# Substitutions in a minibinder against a bacterial metallopeptidase

The target is a bacterial metallopeptidase family protein.

Target sequence: MEPVVERERFEQLVRRALEQLPEEIAQRMSNIDVEVQDAPSASQLGSTGVPPGATLLGLYQGVPLTRRTSSYQLVPPDRIIIFQRPLERLARDEEDLAERVRATVIHEVAHHFGISDRRLREIEAQRRQER

Starting binder sequence: GNYRVRIKPLSFEQEGLDITLKGEITITDEDGNKEIFPIDATLHFLTDEDKEEYAEYLREELKRNAQ

All structures and binding outcomes here are computer predictions, not measurements.

Trial 1. The predicted affinity conferred by T20Y exceeds that of the starting sequence. On the binder's second strand, T20 rests against target H111, and the tyrosine keeps that contact while also reaching target H107. The two histidines lie one turn apart on a helix, so the gain plausibly comes from a ring large enough to span both. T20Y is carried forward into the parent sequence, the best design so far.

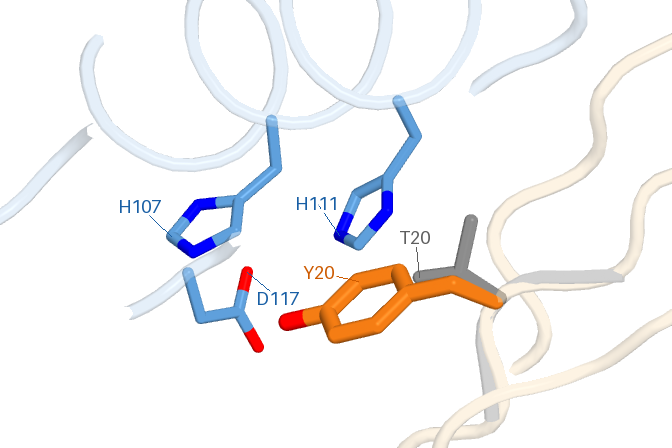
T20Y beside target H107, H111 and D117, with the old side chain gray, the new one orange and the target residues blue. These views use one predicted model apiece and draw its polar contacts as dashes; the text goes by what most predictions agree on, which may be fewer bonds.

Trial 2. For L46D, the prediction is no difference from the parent sequence. Binder L46 sits in the loop after the third strand and leans on target G53, whereas the aspartate meets that glycine through a main-chain hydrogen bond. Such a bond needs no particular side chain, which may be why a charge is tolerated here. The leucine stays.

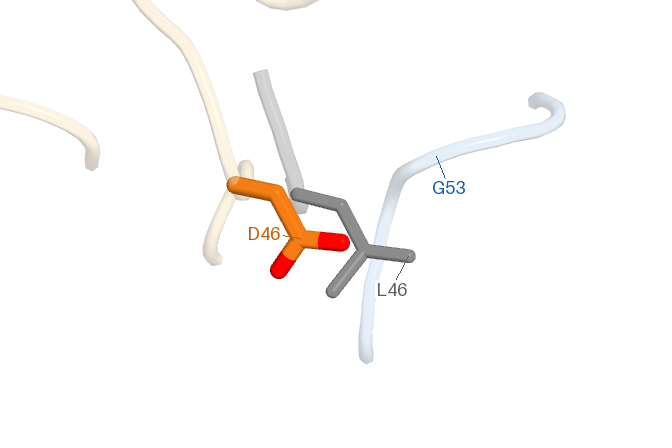
L46D next to target G53.

Trial 3. Under E13Y, the interface is expected to become neither stronger nor weaker. Binder E13, on the first strand, puts a negative charge near target D117. Tyrosine removes that charge, hydrogen bonds to target H107 and D117, and lies against H111 and D117. This looks like favorable chemistry, and the contacts do not explain why it brings no gain. The parent sequence keeps E13.

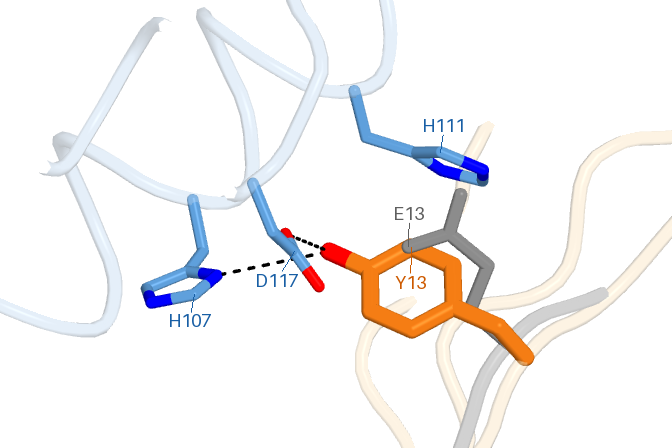
E13Y with target H107, H111 and D117.

Trial 4. Together, E15W, K34Q, H44F and Y54F appear to impair binding in the model. In the parent sequence, binder E15 is near target D117, and binder K34 only grazes target T66. Binder H44, on the third strand, pairs with the backbone of target T55 and contacts L57 and L90, while Y54, on the binder's helix, bonds to the backbone of target T48 and rests on P51. The variant cannot be placed reliably on the target, so there are no new contacts to read and no single substitution to blame. None is kept.

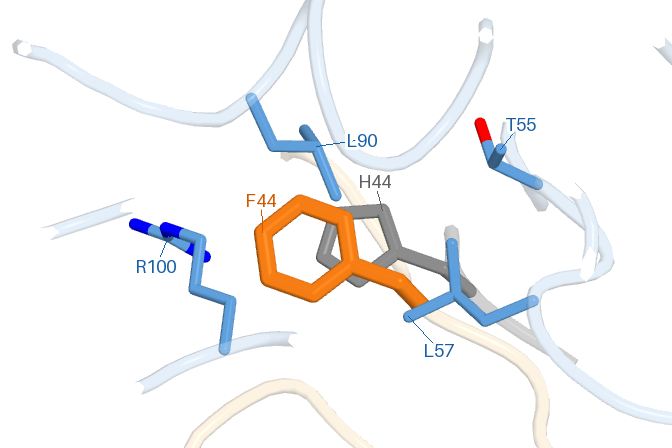
H44F with target T55, L57, L90 and R100.

Trial 5. The variant with F37D, I39V, A41Q and F45Y is predicted to bind far less tightly than the parent sequence. All four lie along one face of the binder's third strand: F37 contacts target Q61 and P64, I39 contacts Q61, A41 skims a patch that includes L56 and L59, and F45 covers P51 and A54. No dependable binding mode emerges. Making this nonpolar face more polar and crowding the alanine's site may both contribute, and the set is dropped.

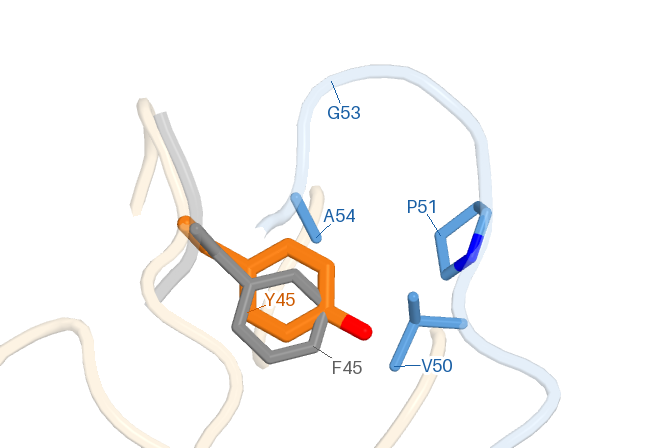
F45Y, with the variant laid onto the earlier design's pose, near target V50, P51, G53 and A54.

Trial 6. The computed affinity with L46I about equals that of the parent sequence. Where leucine lies against target G53, isoleucine makes the same main-chain hydrogen bond that aspartate does. With a branched hydrocarbon and an acid behaving alike, this loop side chain seems to matter little. The parent sequence is unchanged.

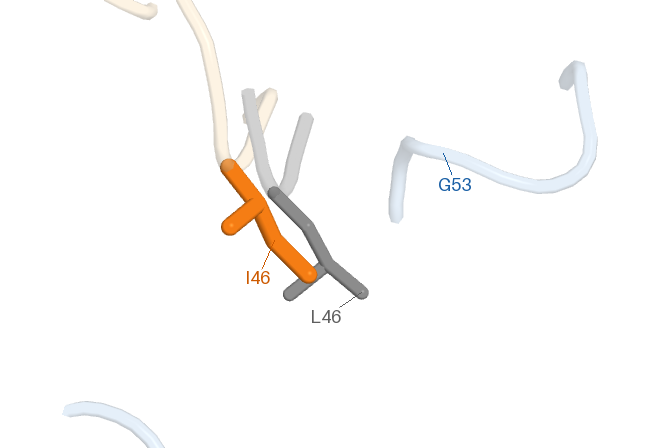
L46I next to target G53.

Trial 7. For K22S, E35S, A41R and T42R, the predicted result is far worse binding. In the parent sequence, binder K22 bonds to the backbone of target H111, and binder E35 forms a salt bridge with target R67. Next to the small A41, binder T42 pairs with the main chain of target L57 and G58 and hydrogen bonds to E108. The variant's position on the target is uncertain. Two adjacent arginines may be too bulky for such a closely paired strand, though their effect cannot be separated from that of the serines. All four are discarded.

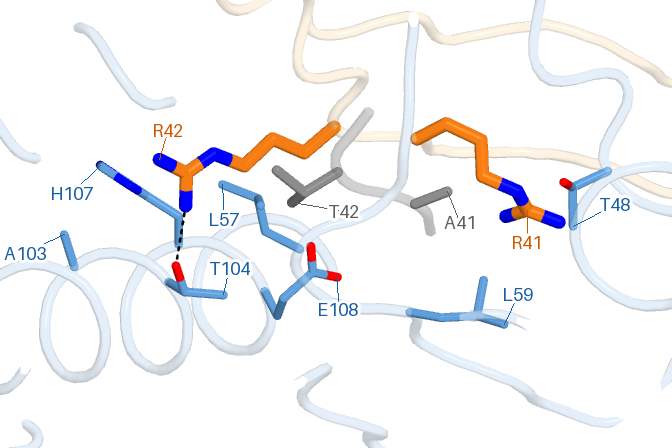
T42R and A41R among target T48, L57, L59, T104, H107 and E108.

Trial 8. Under E15Q, the modelled interface becomes neither stronger nor weaker. The amide removes a first-strand negative charge near target D117 and gains a hydrogen bond to target H107. As with E13Y, relieving one apparent repulsion makes no clear difference, suggesting that neither glutamate costs much individually. E15 remains.

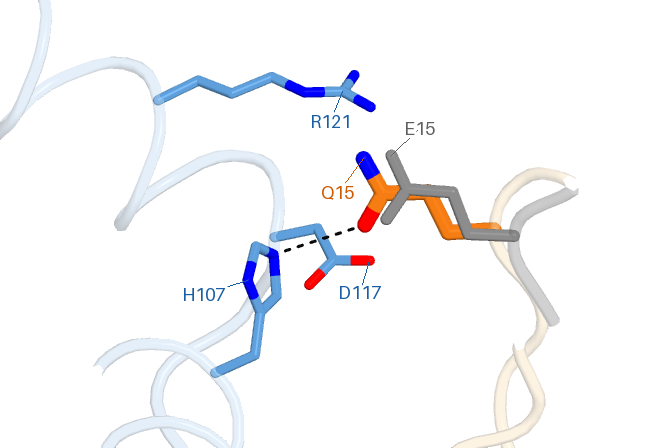
E15Q with target H107, D117 and R121.

Trial 9. Y54F appears to improve predicted binding to the target. This binder helix residue gives up its hydrogen bond to the backbone of target T48 but keeps its ring on P51. Elsewhere, binder V5 and I25 leave target S47, I25 meets target L45, and binder I39 picks up target L59. Losing the hydroxyl may let the surfaces settle into more hydrophobic contact. The result also suggests that the loss in trial 4 involves the other substitutions made there. Y54F joins the parent sequence.

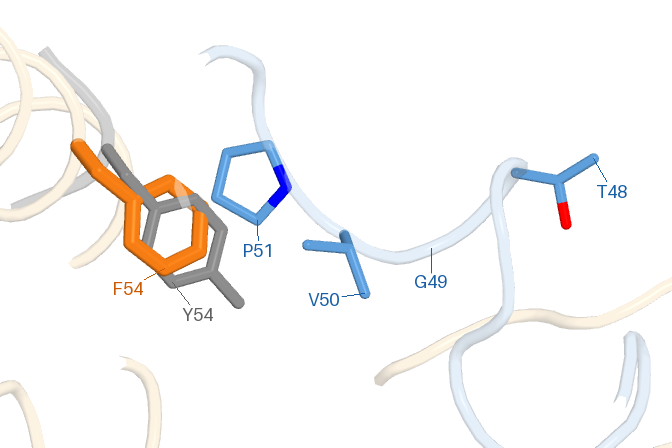
Y54F beside target T48, G49, V50 and P51.

Trial 10. The variant with K22Y, F37I, I39E and F54V is expected to bind far less tightly than the parent sequence. The binder shifts, and although Y22 lies more fully against target H111 than the lysine does, positions 37 and 39 both lose target Q61. Binder E39 sets a charge against the nonpolar target L59, V54 offers target P51 a smaller surface, and I25 loses target L45. Poorer hydrophobic packing is a likely cause, but it cannot be assigned to one change. None is carried forward.

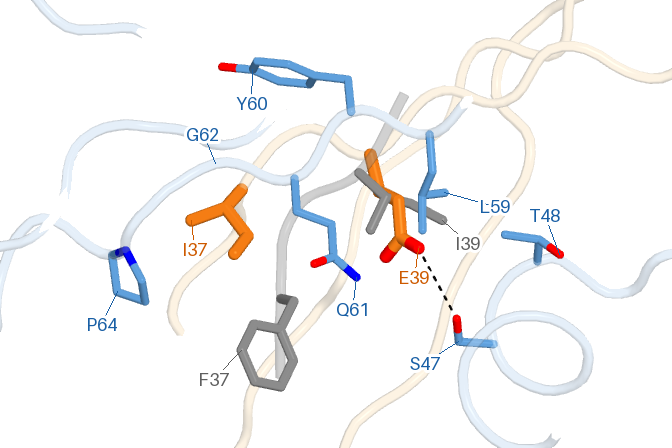
I39E and F37I with target S47, T48, L59, Y60, Q61, G62 and P64.

Trial 11. The predicted affinity conferred by F37Q, D40G, L46D and D50L exceeds that of the parent sequence. Binder Q37 trades packing against target Q61 and P64 for a hydrogen bond to the backbone of G62. Binder G40 keeps the main-chain pairing with target Y60 but loses the aspartate's contacts with H112. Binder D46 and the helix residue L50 both rest on target G53, while the contacts with target L45 and L59 lapse. Removing an acid from a partly buried site could help, but only L46D has been tried alone, without effect, so the source of the gain is unresolved. All four enter the parent sequence.

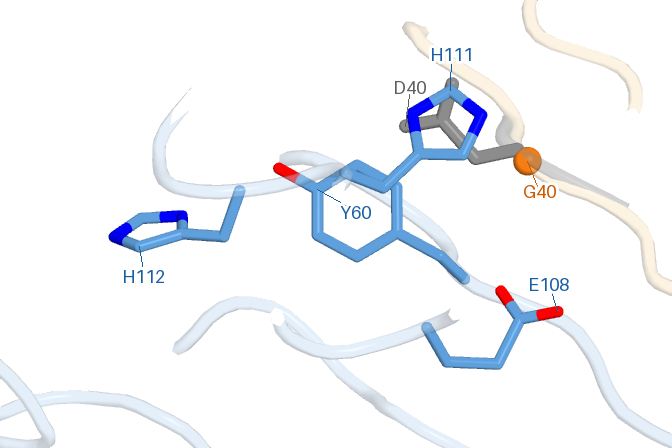
D40G with target Y60, E108, H111 and H112.

Trial 12. For I7K, G23Y, Q37F and L43F, the prediction is better binding. On the third strand, binder L43 contacts only target L56, whereas phenylalanine reaches T48, V50, P51 and A54 as well. Binder K7 replaces packing against target T48 with hydrogen bonds to the backbone of S47 and T48, which the new Y23 just brushes. Binder F37 returns to target P64, binder K22 gains a bond to the backbone of target H112, and binder E35 and L50 lose some packing. Filling the largely nonpolar hollow around position 43 is an attractive explanation, although no variant isolates it. All four are kept.

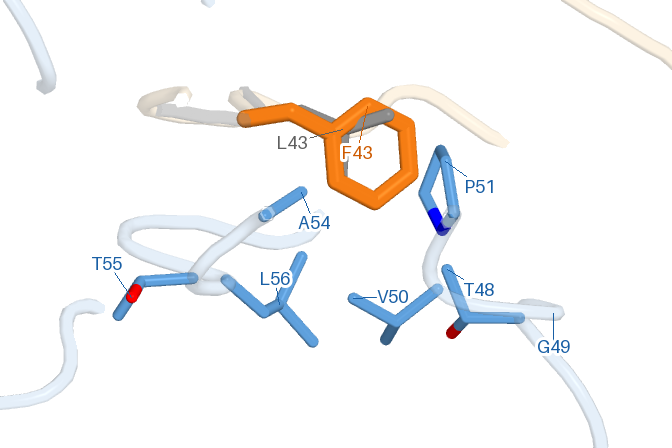
L43F among target T48, G49, V50, P51, A54, T55 and L56.

Trial 13. Under Y20R, E35F, F45D and F54P, the interface is predicted to become much weaker. Binder E35 is only marginally in contact, but the other changes remove three interface rings: Y20 on target H107, F45 on target P51 and A54, and F54 on P51. The model finds no trustworthy placement for the variant. An acid on a nonpolar patch and a proline within the binder's helix are both plausible liabilities. The parent sequence stands.

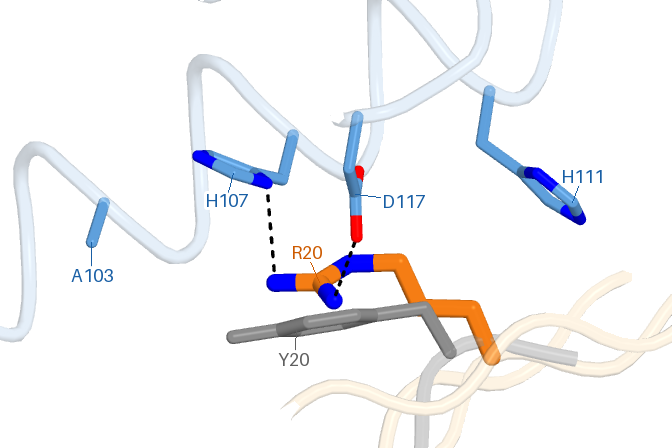
Y20R with target A103, H107, H111 and D117.

Trial 14. K22L, T42V, F43K and H44A together appear to impair modelled binding severely. The binder shifts, and L22 loses the lysine's hydrogen bonds to target H111 and H112. Binder V42 retains the strand pairing but has no hydroxyl for target E108, K43 bonds to the backbone of target T48 and G49 instead of filling the hollow, and A44 no longer reaches target L90. Since the main-chain bonds at 42 and 44 survive, strand pairing alone seems insufficient to preserve the predicted affinity. The set is not kept.

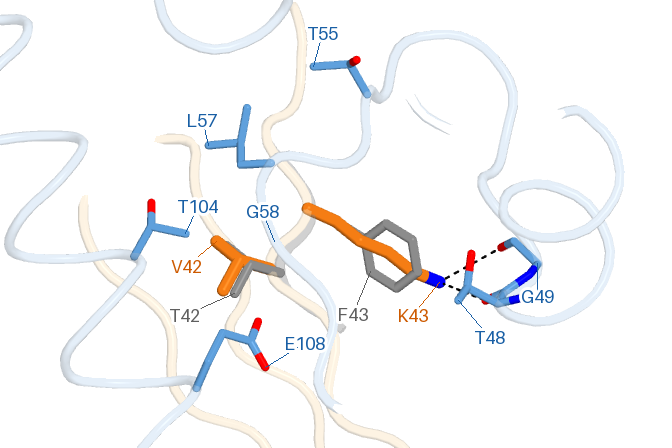
T42V and F43K with target T48, G49, T55, L57, G58, T104 and E108.

Trial 15. The D46H variant should, by prediction, bind about as well as the parent sequence. Histidine and aspartate both touch target G53 and make the same main-chain hydrogen bond to it. This agrees with the earlier substitutions at this position, where side-chain identity seems unimportant. D46 stays.

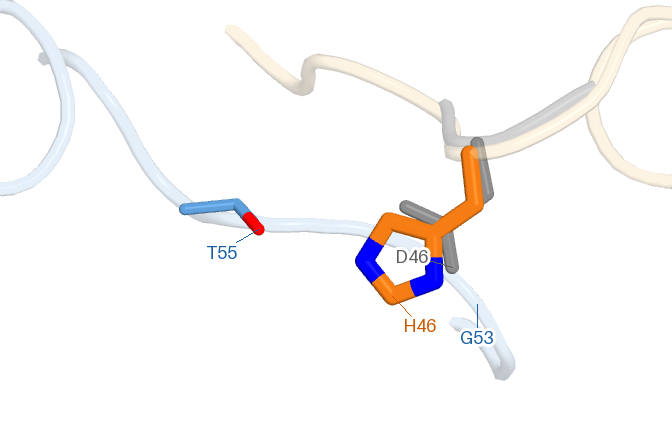
D46H beside target G53 and T55.

Trial 16. The computed affinity with E35N roughly equals that of the parent sequence. Binder E35, early in the third strand, no longer makes its original salt bridge and only grazes target T66 and R67. Asparagine is similarly loose against target P64 and T66, so there is probably little to lose or gain. E35 is retained.

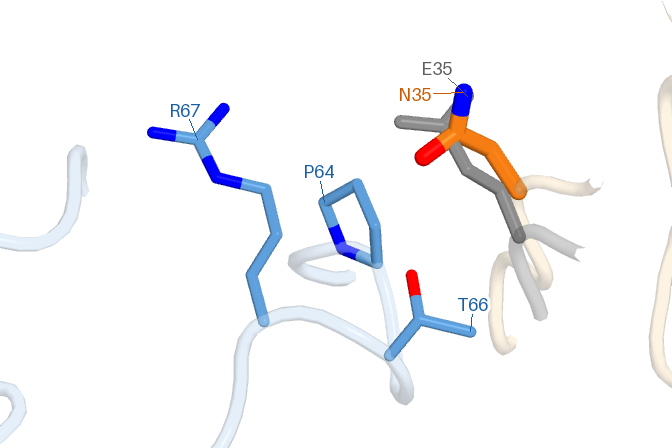
E35N near target P64, T66 and R67.

Trial 17. For F37M, A41H, T42L and F43L, the prediction is worse binding. Binder M37 keeps target P64 and adds Q61, and binder H41 lies against target L56 and L59. However, binder L42 loses the hydrogen bonds to target E108, and binder L43 keeps only target P51 and L56. These losses may outweigh the new packing, which would fit trial 14, although positions 42 and 43 again change together with others. The parent sequence is retained.

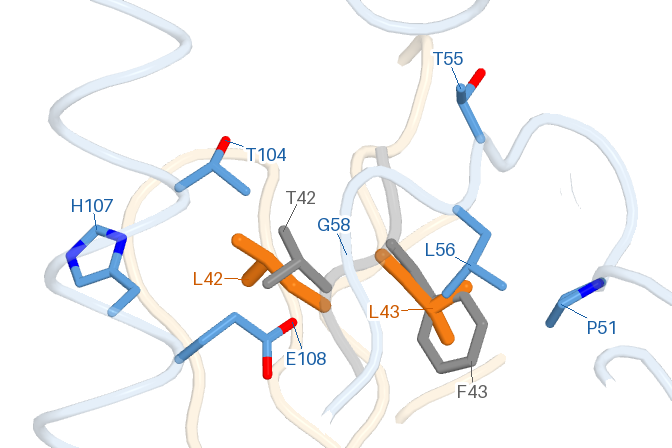
T42L and F43L with target P51, T55, L56, G58, T104, H107 and E108.

The best design overall comes from trial 12 and carries I7K, T20Y, G23Y, D40G, L43F, L46D, D50L and Y54F. It is predicted to bind far better than the starting sequence, and its interface is modelled with confidence.

Final binder sequence: GNYRVRKKPLSFEQEGLDIYLKYEITITDEDGNKEIFPIGATFHFDTDELKEEFAEYLREELKRNAQ

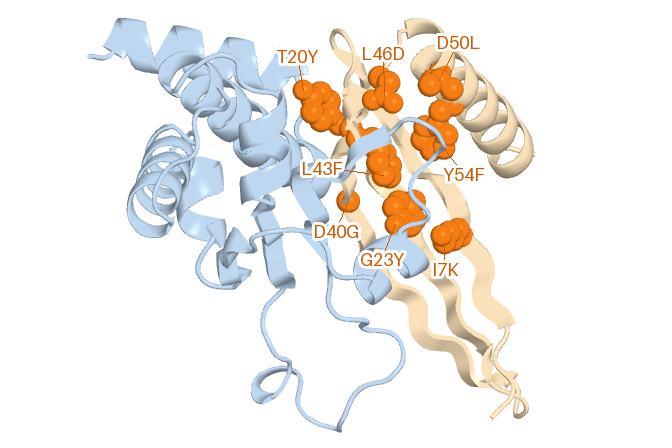
The whole final complex, with the target pale blue, the binder pale orange and the side chains that differ from the start as orange spheres.

The predictions favor a binder whose third strand and following loop pair with the target's main chain from G53 to G62, through binder positions 38, 40, 42, 44 and 46. Around that pairing, they favor phenylalanines at binder 43, 45 and 54, clustered on target P51 and its neighbors, and a tyrosine at binder 20 against target H107. Only T20Y and Y54F show gains on their own. Grouped substitutions give less direct support for F43 and F45, for threonine at 42 to hydrogen bond with target E108, for histidine at 44 to reach target L90, for small residues at 40 and 41, for a nonpolar residue at 39, and for lysines at 7 and 22 that bond to the target's backbone.

Binder position 46 accepts every side chain tried, and position 37 appears in improved designs as either glutamine or phenylalanine. The single replacements of the glutamates at 13, 15 and 35 bring no predicted gain, even where they add hydrogen bonds. The predictions disfavor combinations that put new charges on the third strand's contact positions, replace T42, or strip away the aromatic rings around target P51.